# Reading a minibinder interface on a hydrogenase maturation protease

The starting design is a 70-residue minibinder that lays its first helix against a largely helical patch of its target, a bacterial HyaD/HybD family hydrogenase maturation endopeptidase.

Target sequence: MGNVLVLGLGNILLRDEGVGVRAVERLQERFDFPAEVQVLDGGTLGLDLLPYVETADRLLILDAVETDHTPGTLVRLYGDEVPAFLSIKVSPHQMGLADLLAASRLRGQFPRELVLWGVKPEIVDAGLELSPPIAAQLDALVDRAIAELARWGIHPTERPSDHPTENCPDTLGHEEGR

Starting binder: SPSPEMWKNFERNFLKRLKVYLLNELKKAGIIPEDDEDKSDADAKAVILAFLKSDGGDVDEKPVLDFIDQ

Folding the sequences together gives this model.
């Protein structure tokens, strides 16, 4: 088993376009990962991600995926389906992903396995909040990522809840204990 | 599923975009003349190859140059 990279992409300043980054944040909140797995907020960094991609044997990308389906639809792209999708060039950060994958391939350092799990966005506009249908799908996207890791024989340990949800109390004031 | 040829087209398109970008930046900086396309082309190709070989990249130059010239 080689190294695994779980890479969240997107611009969190453009509402639903940030869903891939939000999914990685949720993964890191919910799970502890074994040493061979790196879970990374890639944002919109493009080619700056090349060292991370080139050390990965398996790459799982979480992102918004523009399709003809209804908003909130979950989409899985495997292997060669990823460049087919990226030929549409639906956003600036996906152009960076296309260049990242092309560069990795030209340099002979391409992953053995490539999967992209995405969700069809509803709203791509200035703002920090996911739209309600995409927010409702965030845990489903995370579950698809965990299922993908399980296909590779990787079973992250779910963390105990950080939130005192059983009593539904307020957060502990304005400070998070840092 | 898409053929290996789709991946090659994907790589070729990246190299062409990178070349156009580098040519424009070098011309803006006054490093290469706008009216010597052969020299500008050679300089851009050299920068592309240096990038591809950096940090342990294992690249054959001829296929890359052939892609750029397509």
């Amino acid at each position: 088993m080689g190294n695994v990279l779980v890479l969240g992409l997107g611009n969190i300043l453009l509402r639903d376009e940030g869903v891939g980054v939000r999914a990685v944040e949720r993964l890191q909140e919910r799970f502890d990962f074994p040493a061979e797995v790196q879970v990374l907020d890639g944002g919109t960094l493009g080619l700056d991600l090349l060292p991370y991609v080139e050390t990965a044997d398996r790459l799982l990308i979480l992102d918004a995926v523009e399709t003809d389906h209804t908003p909130g639809t979950l989409v899985r792209l495997y292997g060669d389906e990823v460049p087919a999708f990226l030929s549409i060039k639906v956003s600036p950060h996906q152009m960076g992903l296309a260049d990242l994958l092309a560069a990795s391939r030209l340099r002979g350092q391409f992953p053995r396995e490539l999967v992209l799990w995405g969700v069809k966005p509803e709203i791509v506009d200035a703002g920090l909040e996911l739209s309600p249908p995409i927010a409702a799908q965030l845990d489903a996207l995370v579950d698809r990522a965990i299922a993908e890791l399980a296909r590779w024989g990787i079973h992250p340990t779910e963390r105990p809840s950080d939130h005192p949800t059983e009593n539904c109390p307020d957060t502990l004031g304005h400070e998070e204990g840092r | 599923s898409p053929s290996p040829e789709m991946w090659k087209n994907f790589e070729r398109n990246f190299l062409k975009r990178l070349k156009v970008y580098l040519l424009n930046e070098l011309k803006k900086a006054g490093i290469i003349p706008e009216d010597d396309e052969d020299k500008s082309d050679a300089d851009a190709k050299a920068v592309i190859l240096a990038f591809l070989k950096s940090d342990g990249g294992d690249v054959d130059e001829k296929p890359v140059l052939d892609f750029i010239d397509q």

Along that helix, binder Trp7, Phe10 and Phe14 cover target residues including Pro83, Ala102 and Leu106. Binder Glu11 and Arg17 form salt bridges with target Arg105 and Asp99, respectively, while the second helix and the following loop gather around target Arg107. All structures and binding outcomes here are computed, not measured.

## 1. Leu15 and Phe51

Binder Leu15 rests on target Leu106, while Phe51 contacts target Leu50 and makes a backbone hydrogen bond to Arg107. Is mutating leucine 15 to glycine and phenylalanine 51 to tyrosine enhancing, neutral or detrimental?

Strongly detrimental to predicted affinity. No reliable bound arrangement emerges. Glycine may cost both packing and helix stability, though the tyrosine could share responsibility.

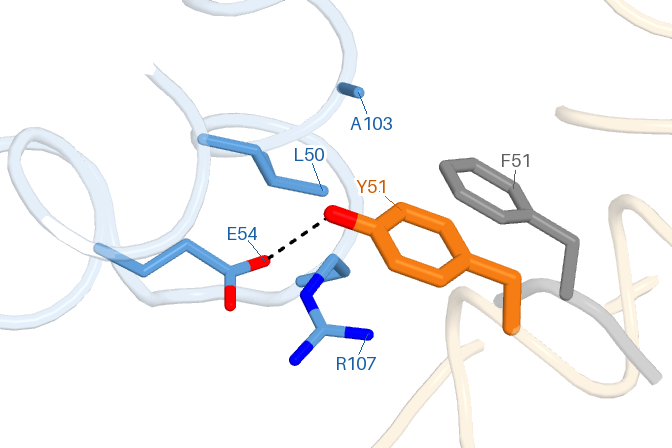
Phenylalanine 51 (gray) to tyrosine (orange), with target Leu50, Glu54, Ala103 and Arg107 (blue). In every panel, a dashed line is a polar contact in that particular model; the description keeps to bonds found in a majority of the models.

## 2. Phe10

Binder Phe10 touches target Pro83, Leu86, Ala98, Leu101 and Ala102. If we change phenylalanine 10 to isoleucine, which way does binding move?

Sharply upward in the prediction, making this the best design so far. Ile10 keeps target Pro83, Ala98 and Ala102, while binder Pro2 gains target Glu81 and binder Glu11 gains Ala102. A smaller hydrophobic side chain may let the helix settle more comfortably.

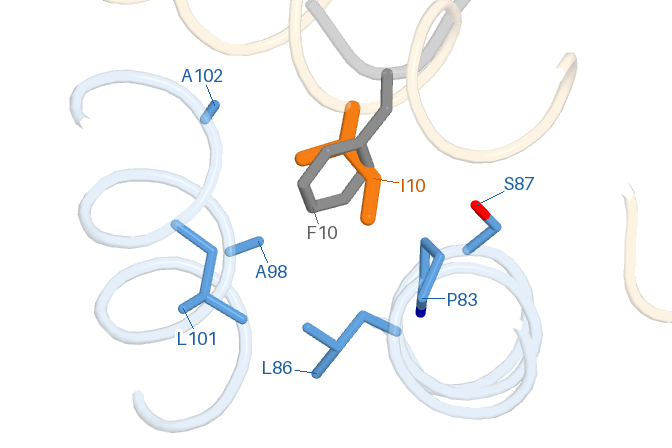
Phenylalanine 10 to isoleucine, among target Pro83, Leu86, Ala98, Leu101 and Ala102.

## 3. Phe51 and Lys53

Binder Phe51 has a backbone hydrogen bond to target Arg107, which Lys53 only grazes. Would you regret ordering phenylalanine 51 to glutamate with lysine 53 to alanine?

Probably, since predicted binding gets far worse. The hydrogen bond disappears, and both new residues merely brush Arg107. The aromatic ring may have helped position the backbone.

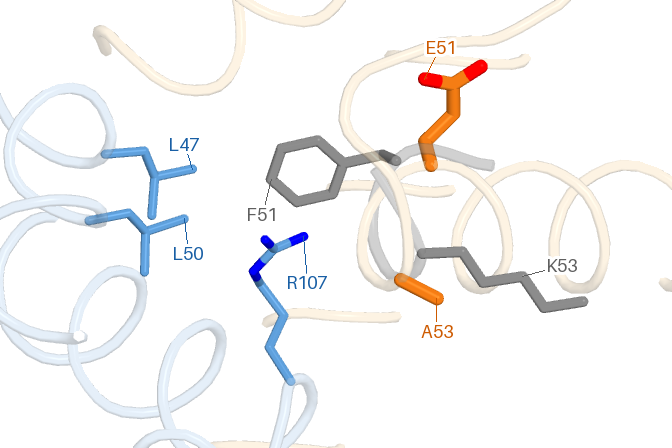
Phenylalanine 51 to glutamate and lysine 53 to alanine, near target Leu47, Leu50 and Arg107.

## 4. Trp7 and Glu11

Binder Trp7 hydrogen-bonds to target Asp80 and lies against Pro83, Leu101, Arg105, Phe110 and Leu114. Binder Glu11 pairs with that arginine. Does changing tryptophan 7 to phenylalanine and glutamate 11 to serine loosen the hold?

Yes, the modelled hold is greatly reduced, and the binder's placement becomes uncertain. Phenylalanine lacks the ring's hydrogen-bond donor and serine cannot form a salt bridge, so either loss could matter.

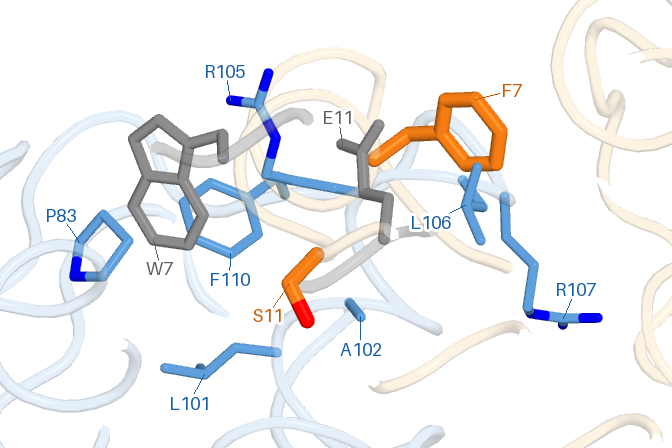
Tryptophan 7 to phenylalanine and glutamate 11 to serine, overlaid on the earlier pose near target Pro83, Arg105 and Phe110.

## 5. Ile10 and Arg17

Binder Ile10 meets target Pro83, Ala98 and Ala102, and binder Arg17 touches target Met95 and pairs with Asp99. How does a variant with isoleucine 10 to proline and arginine 17 to glutamate fare?

It is predicted to fare far worse, with no convincing complex. Proline probably distorts the helix, and glutamate may repel Asp99.

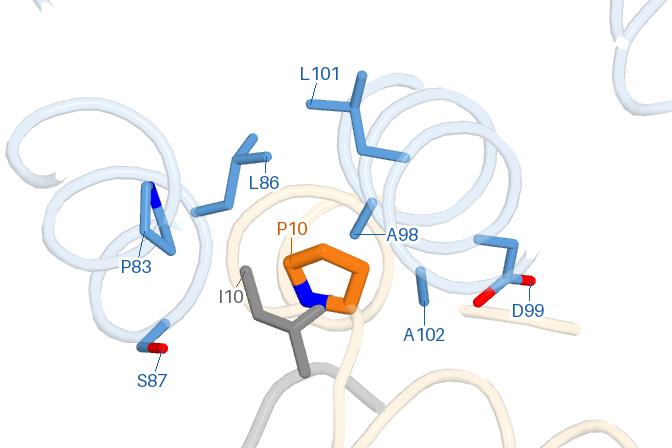
Isoleucine 10 to proline, overlaid on the earlier pose beside target Pro83, Ala98 and Ala102.

## 6. Pro4 and Trp7

Binder Pro4 skims target Asp80, while Trp7 nestles among target Pro83, Arg105 and Phe110. How would you classify proline 4 to lysine with tryptophan 7 to glutamate?

As very detrimental to computed affinity. The binder has no dependable placement. Glutamate likely suits the mostly nonpolar site poorly, although the lysine's effect cannot be separated.

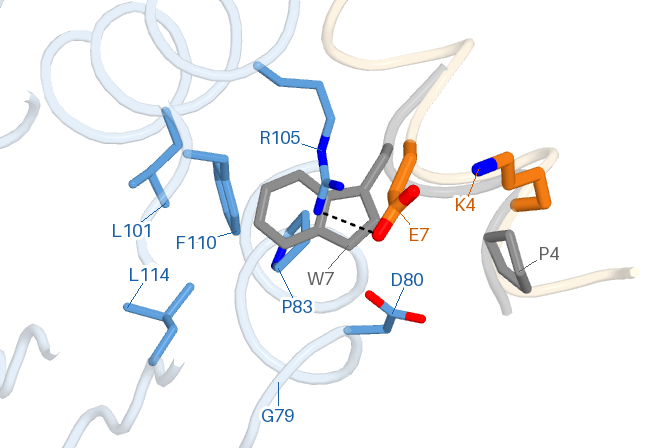
Proline 4 to lysine and tryptophan 7 to glutamate, near target Asp80, Pro83, Arg105 and Phe110.

## 7. Asn9 and Phe14

Binder Asn9 hardly reaches target Ser87, whereas Phe14 spans target Leu47, Asp99, Ala102, Ala103 and Leu106. With asparagine 9 to histidine and phenylalanine 14 to valine, where would binding go?

Steeply downward, the prediction says, leaving no trustworthy contacts to inspect. Valine is probably too short to cover the ring's footprint, and it is less at home in a helix.

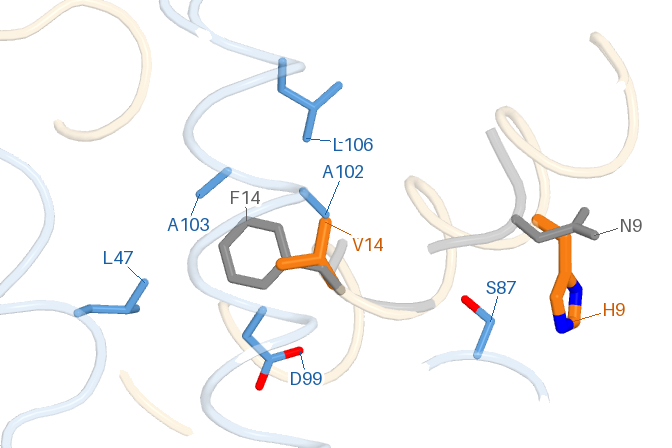
Asparagine 9 to histidine and phenylalanine 14 to valine, with target Leu47, Ser87, Ala102 and Leu106.

## 8. Asn9 and Phe67

Binder Asn9 sits at the fringe of target Ser87, and binder Phe67, in the third helix, has no lasting target contact. Would ordering asparagine 9 to valine with phenylalanine 67 to leucine be cause for regret?

No, predicted binding improves, and both mutations are carried forward. Binder Val9 and Ile10 now lean on target Ser87, Pro4 meets target Asp80, and Leu67 grazes target Leu106. These small shifts do not reveal which mutation helps.

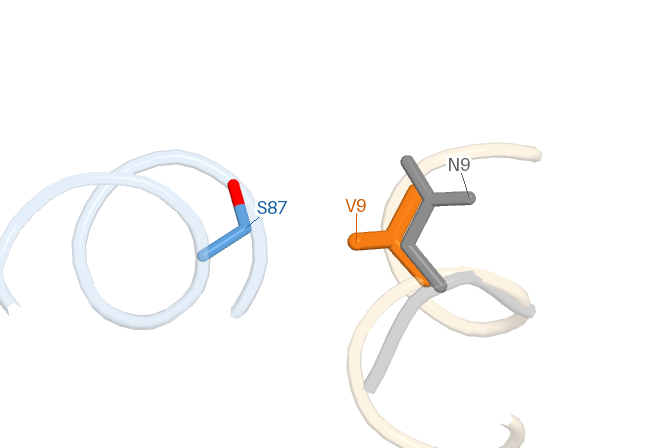
Asparagine 9 to valine, beside target Ser87.

## 9. Glu11 and Phe14

Binder Glu11 forms a salt bridge with target Arg105 and, like binder Phe14, touches target Ala102 and Leu106. Do glutamate 11 to threonine and phenylalanine 14 to glycine weaken the grip?

Yes, the expected grip is much weaker, and no clear binding mode remains. Removing a charge pair and a broad hydrophobic contact together probably strips the middle of the interface.

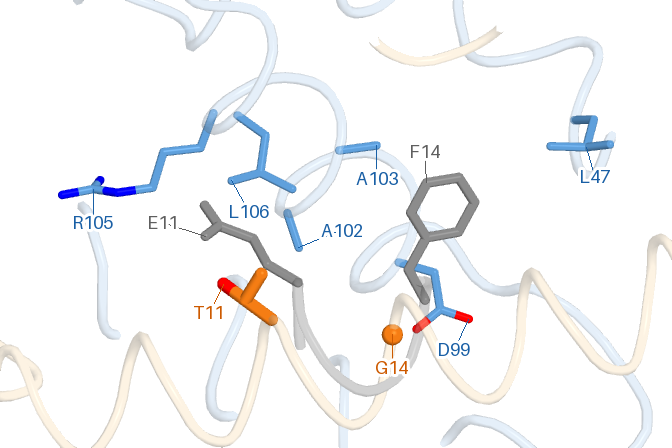
Glutamate 11 to threonine and phenylalanine 14 to glycine, facing target Ala102, Arg105 and Leu106.

## 10. Pro4 and Val9

Binder Pro4 rests on target Asp80, and Val9 on target Ser87. How does proline 4 to valine with valine 9 to serine compare with the best design so far?

It fares about equally in the prediction and is not kept. Both positions lose their contacts, as does binder Pro2, but binder Ser3 gains a hydrogen bond to Asp80. Either that compensates, or the lost contacts matter little.

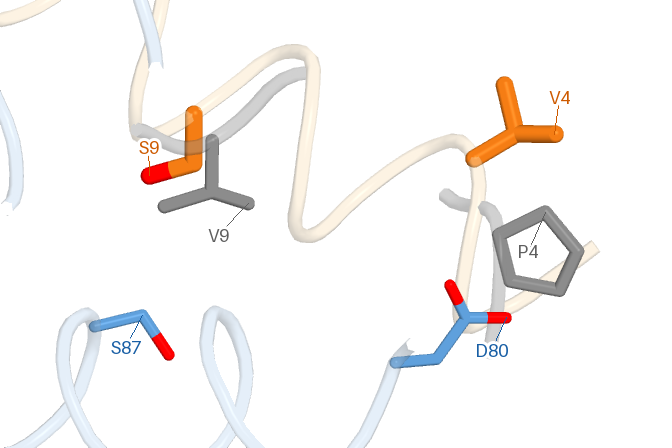
Proline 4 to valine and valine 9 to serine, with target Asp80 and Ser87.

## 11. Trp7 and Leu52

Binder Trp7 contacts target Asp80, Pro83, Arg105, Phe110 and Leu114, while binder Leu52 lies along target Arg107. Is tryptophan 7 to glutamate with leucine 52 to isoleucine enhancing, neutral or detrimental?

Severely detrimental to modelled affinity, with no credible docked structure. Trading a large ring for a charge seems the likelier cause, but isoleucine's different branching could contribute.

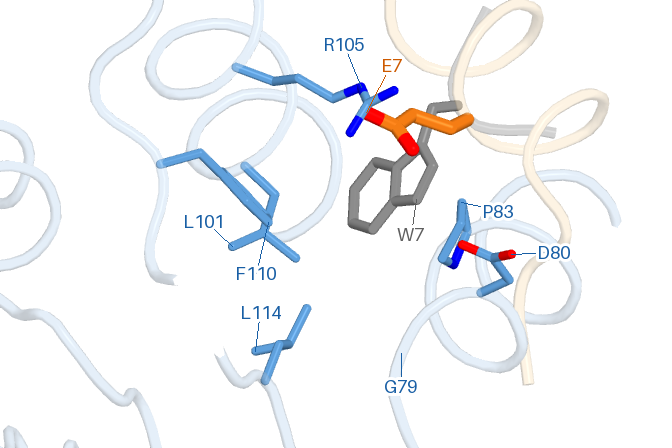
Tryptophan 7 to glutamate, overlaid on the earlier pose among target Asp80, Pro83, Arg105 and Phe110.

## 12. Ser3 and Trp7

Binder Ser3 only brushes target Asp80, to which Trp7 hydrogen-bonds from its seat by target Phe110. Suppose the design acquires serine 3 to tyrosine and tryptophan 7 to serine: which way does binding move?

Downward, by prediction. Ser7 touches target Asp80 and Pro83 and makes a backbone hydrogen bond to Arg105, but loses Phe110 and Leu114. Binder Tyr3 picks up target Glu81 and Ala84, perhaps partly offsetting the missing ring.

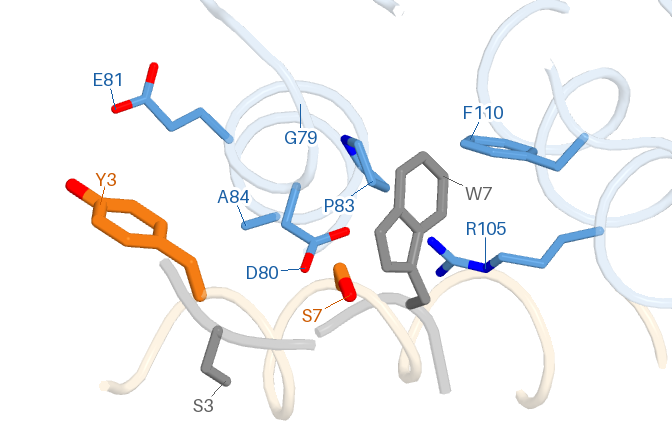
Serine 3 to tyrosine and tryptophan 7 to serine, near target Asp80, Glu81, Pro83, Ala84 and Arg105.

## 13. Leu52

Binder Leu52, in the second helix, presses against target Arg107. Is leucine 52 to arginine an order you would regret?

Very likely, as computed binding becomes far worse. Arg52 leaves Arg107 for target Leu106, touching it and hydrogen-bonding to its backbone. Repulsion between the arginines may drive this shift, and the new bond apparently cannot replace the leucine's packing.

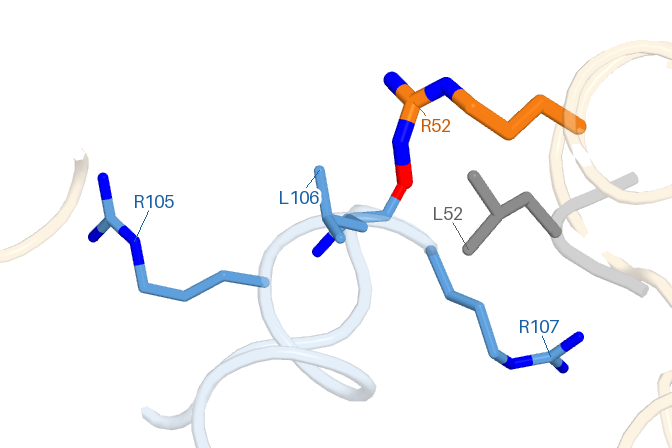
Leucine 52 to arginine, beside target Arg105, Leu106 and Arg107.

## 14. Pro4 and Pro63

Binder Pro4 touches target Asp80, while binder Pro63, in the third helix, makes no consistent contact. Do proline 4 to glutamate and proline 63 to tyrosine reduce the hold?

No, the predicted hold becomes firmer, and both mutations stay. Glu4 forms a salt bridge with target Arg105, Tyr63 settles on target Leu106, and binder Ser3 hydrogen-bonds to Asp80. Binder Pro2 loses its contacts and Ile10 leaves target Ala102, but the added charge pairing, packing or both plausibly outweigh that.

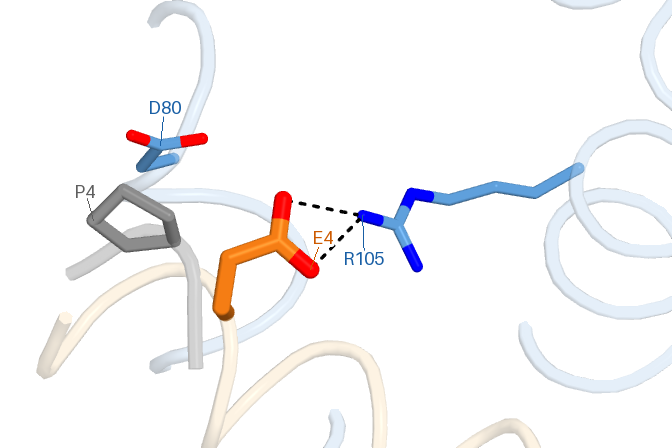
Proline 4 to glutamate, with target Asp80 and Arg105.

## 15. Asp36 and Lys39

These binder loop residues have no regular contact with the target. How does a variant with aspartate 36 to glutamine and lysine 39 to leucine fare?

It is predicted to fare better and becomes the best design so far. Neither new residue engages the target, so the contacts do not explain the gain.

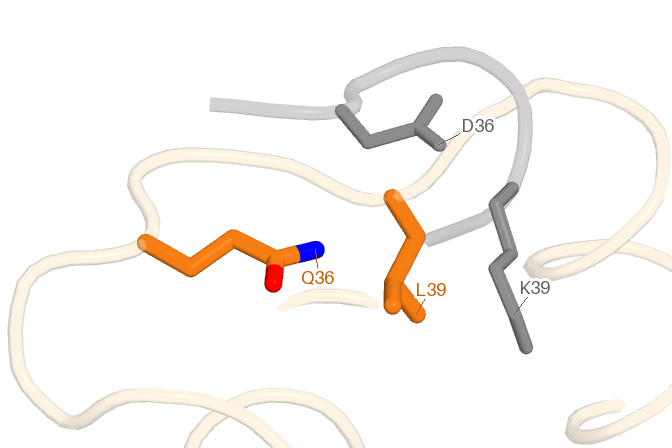
Aspartate 36 to glutamine and lysine 39 to leucine, with the old binder overlaid on the new pose and no target residue close enough to draw.

## 16. Trp7 and Val59

Binder Trp7 sits against target Pro83, Leu101, Arg105 and Phe110, and binder Val59, in a loop, skims target Leu106 and Arg107. How would you classify tryptophan 7 to glutamine with valine 59 to glycine?

As highly detrimental to predicted affinity. Gly59 remains peripheral, Gln7 scarcely reaches Arg105, and binder Ser3 and Glu4 lose their target partners. Despite new contacts from binder Tyr21 and Phe51, the start of the first helix seems to lose its anchor.

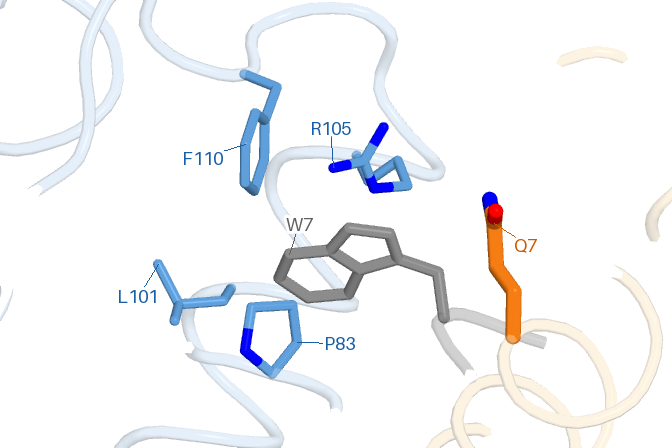
Tryptophan 7 to glutamine, among target Pro83, Leu101, Arg105 and Phe110.

## What this target wants

Variant 15 is the best overall, with a confidently modelled interface and a predicted ranking far above the start. It differs from the starting binder in carrying Glu4, Val9, Ile10, Gln36, Leu39, Tyr63 and Leu67.

Final binder: SPSEEMWKVIERNFLKRLKVYLLNELKKAGIIPEDQEDLSDADAKAVILAFLKSDGGDVDEKYVLDLIDQ

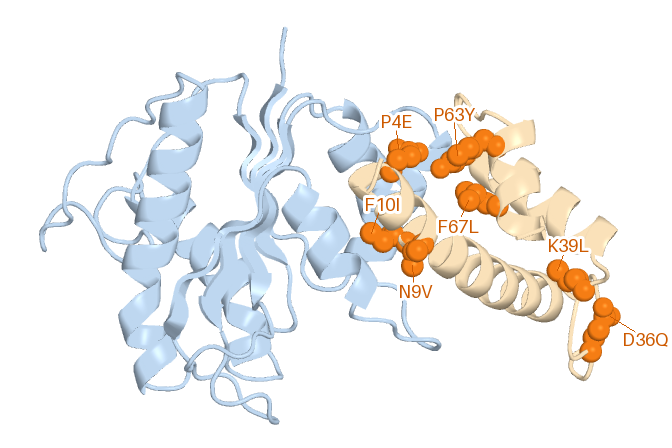
The final complex, with the target pale blue, the binder pale orange and side chains that differ from the start as orange spheres.

The predictions favor an intact first helix with a well-fitted hydrophobic face. That means tryptophan at binder position 7 against target Pro83 and Phe110, isoleucine in preference to phenylalanine at 10, and a broad aromatic ring at 14 over target Ala102 and Leu106. Around that face they favor complementary charges, with binder Glu4 and Glu11 toward target Arg105, and binder Arg17 toward target Asp99.

Near target Leu106 and Arg107, they favor nonpolar or aromatic side chains at binder positions 15, 51, 52 and 63, together with backbone hydrogen bonds to Arg107.

They disfavor glycine or proline in the middle of the first helix, smaller side chains at 7 or 14, and like charges facing each other. Only the mutations to Ile10 and Arg52 are tested alone, so the other preferences are inferences from paired mutations and modelled contacts.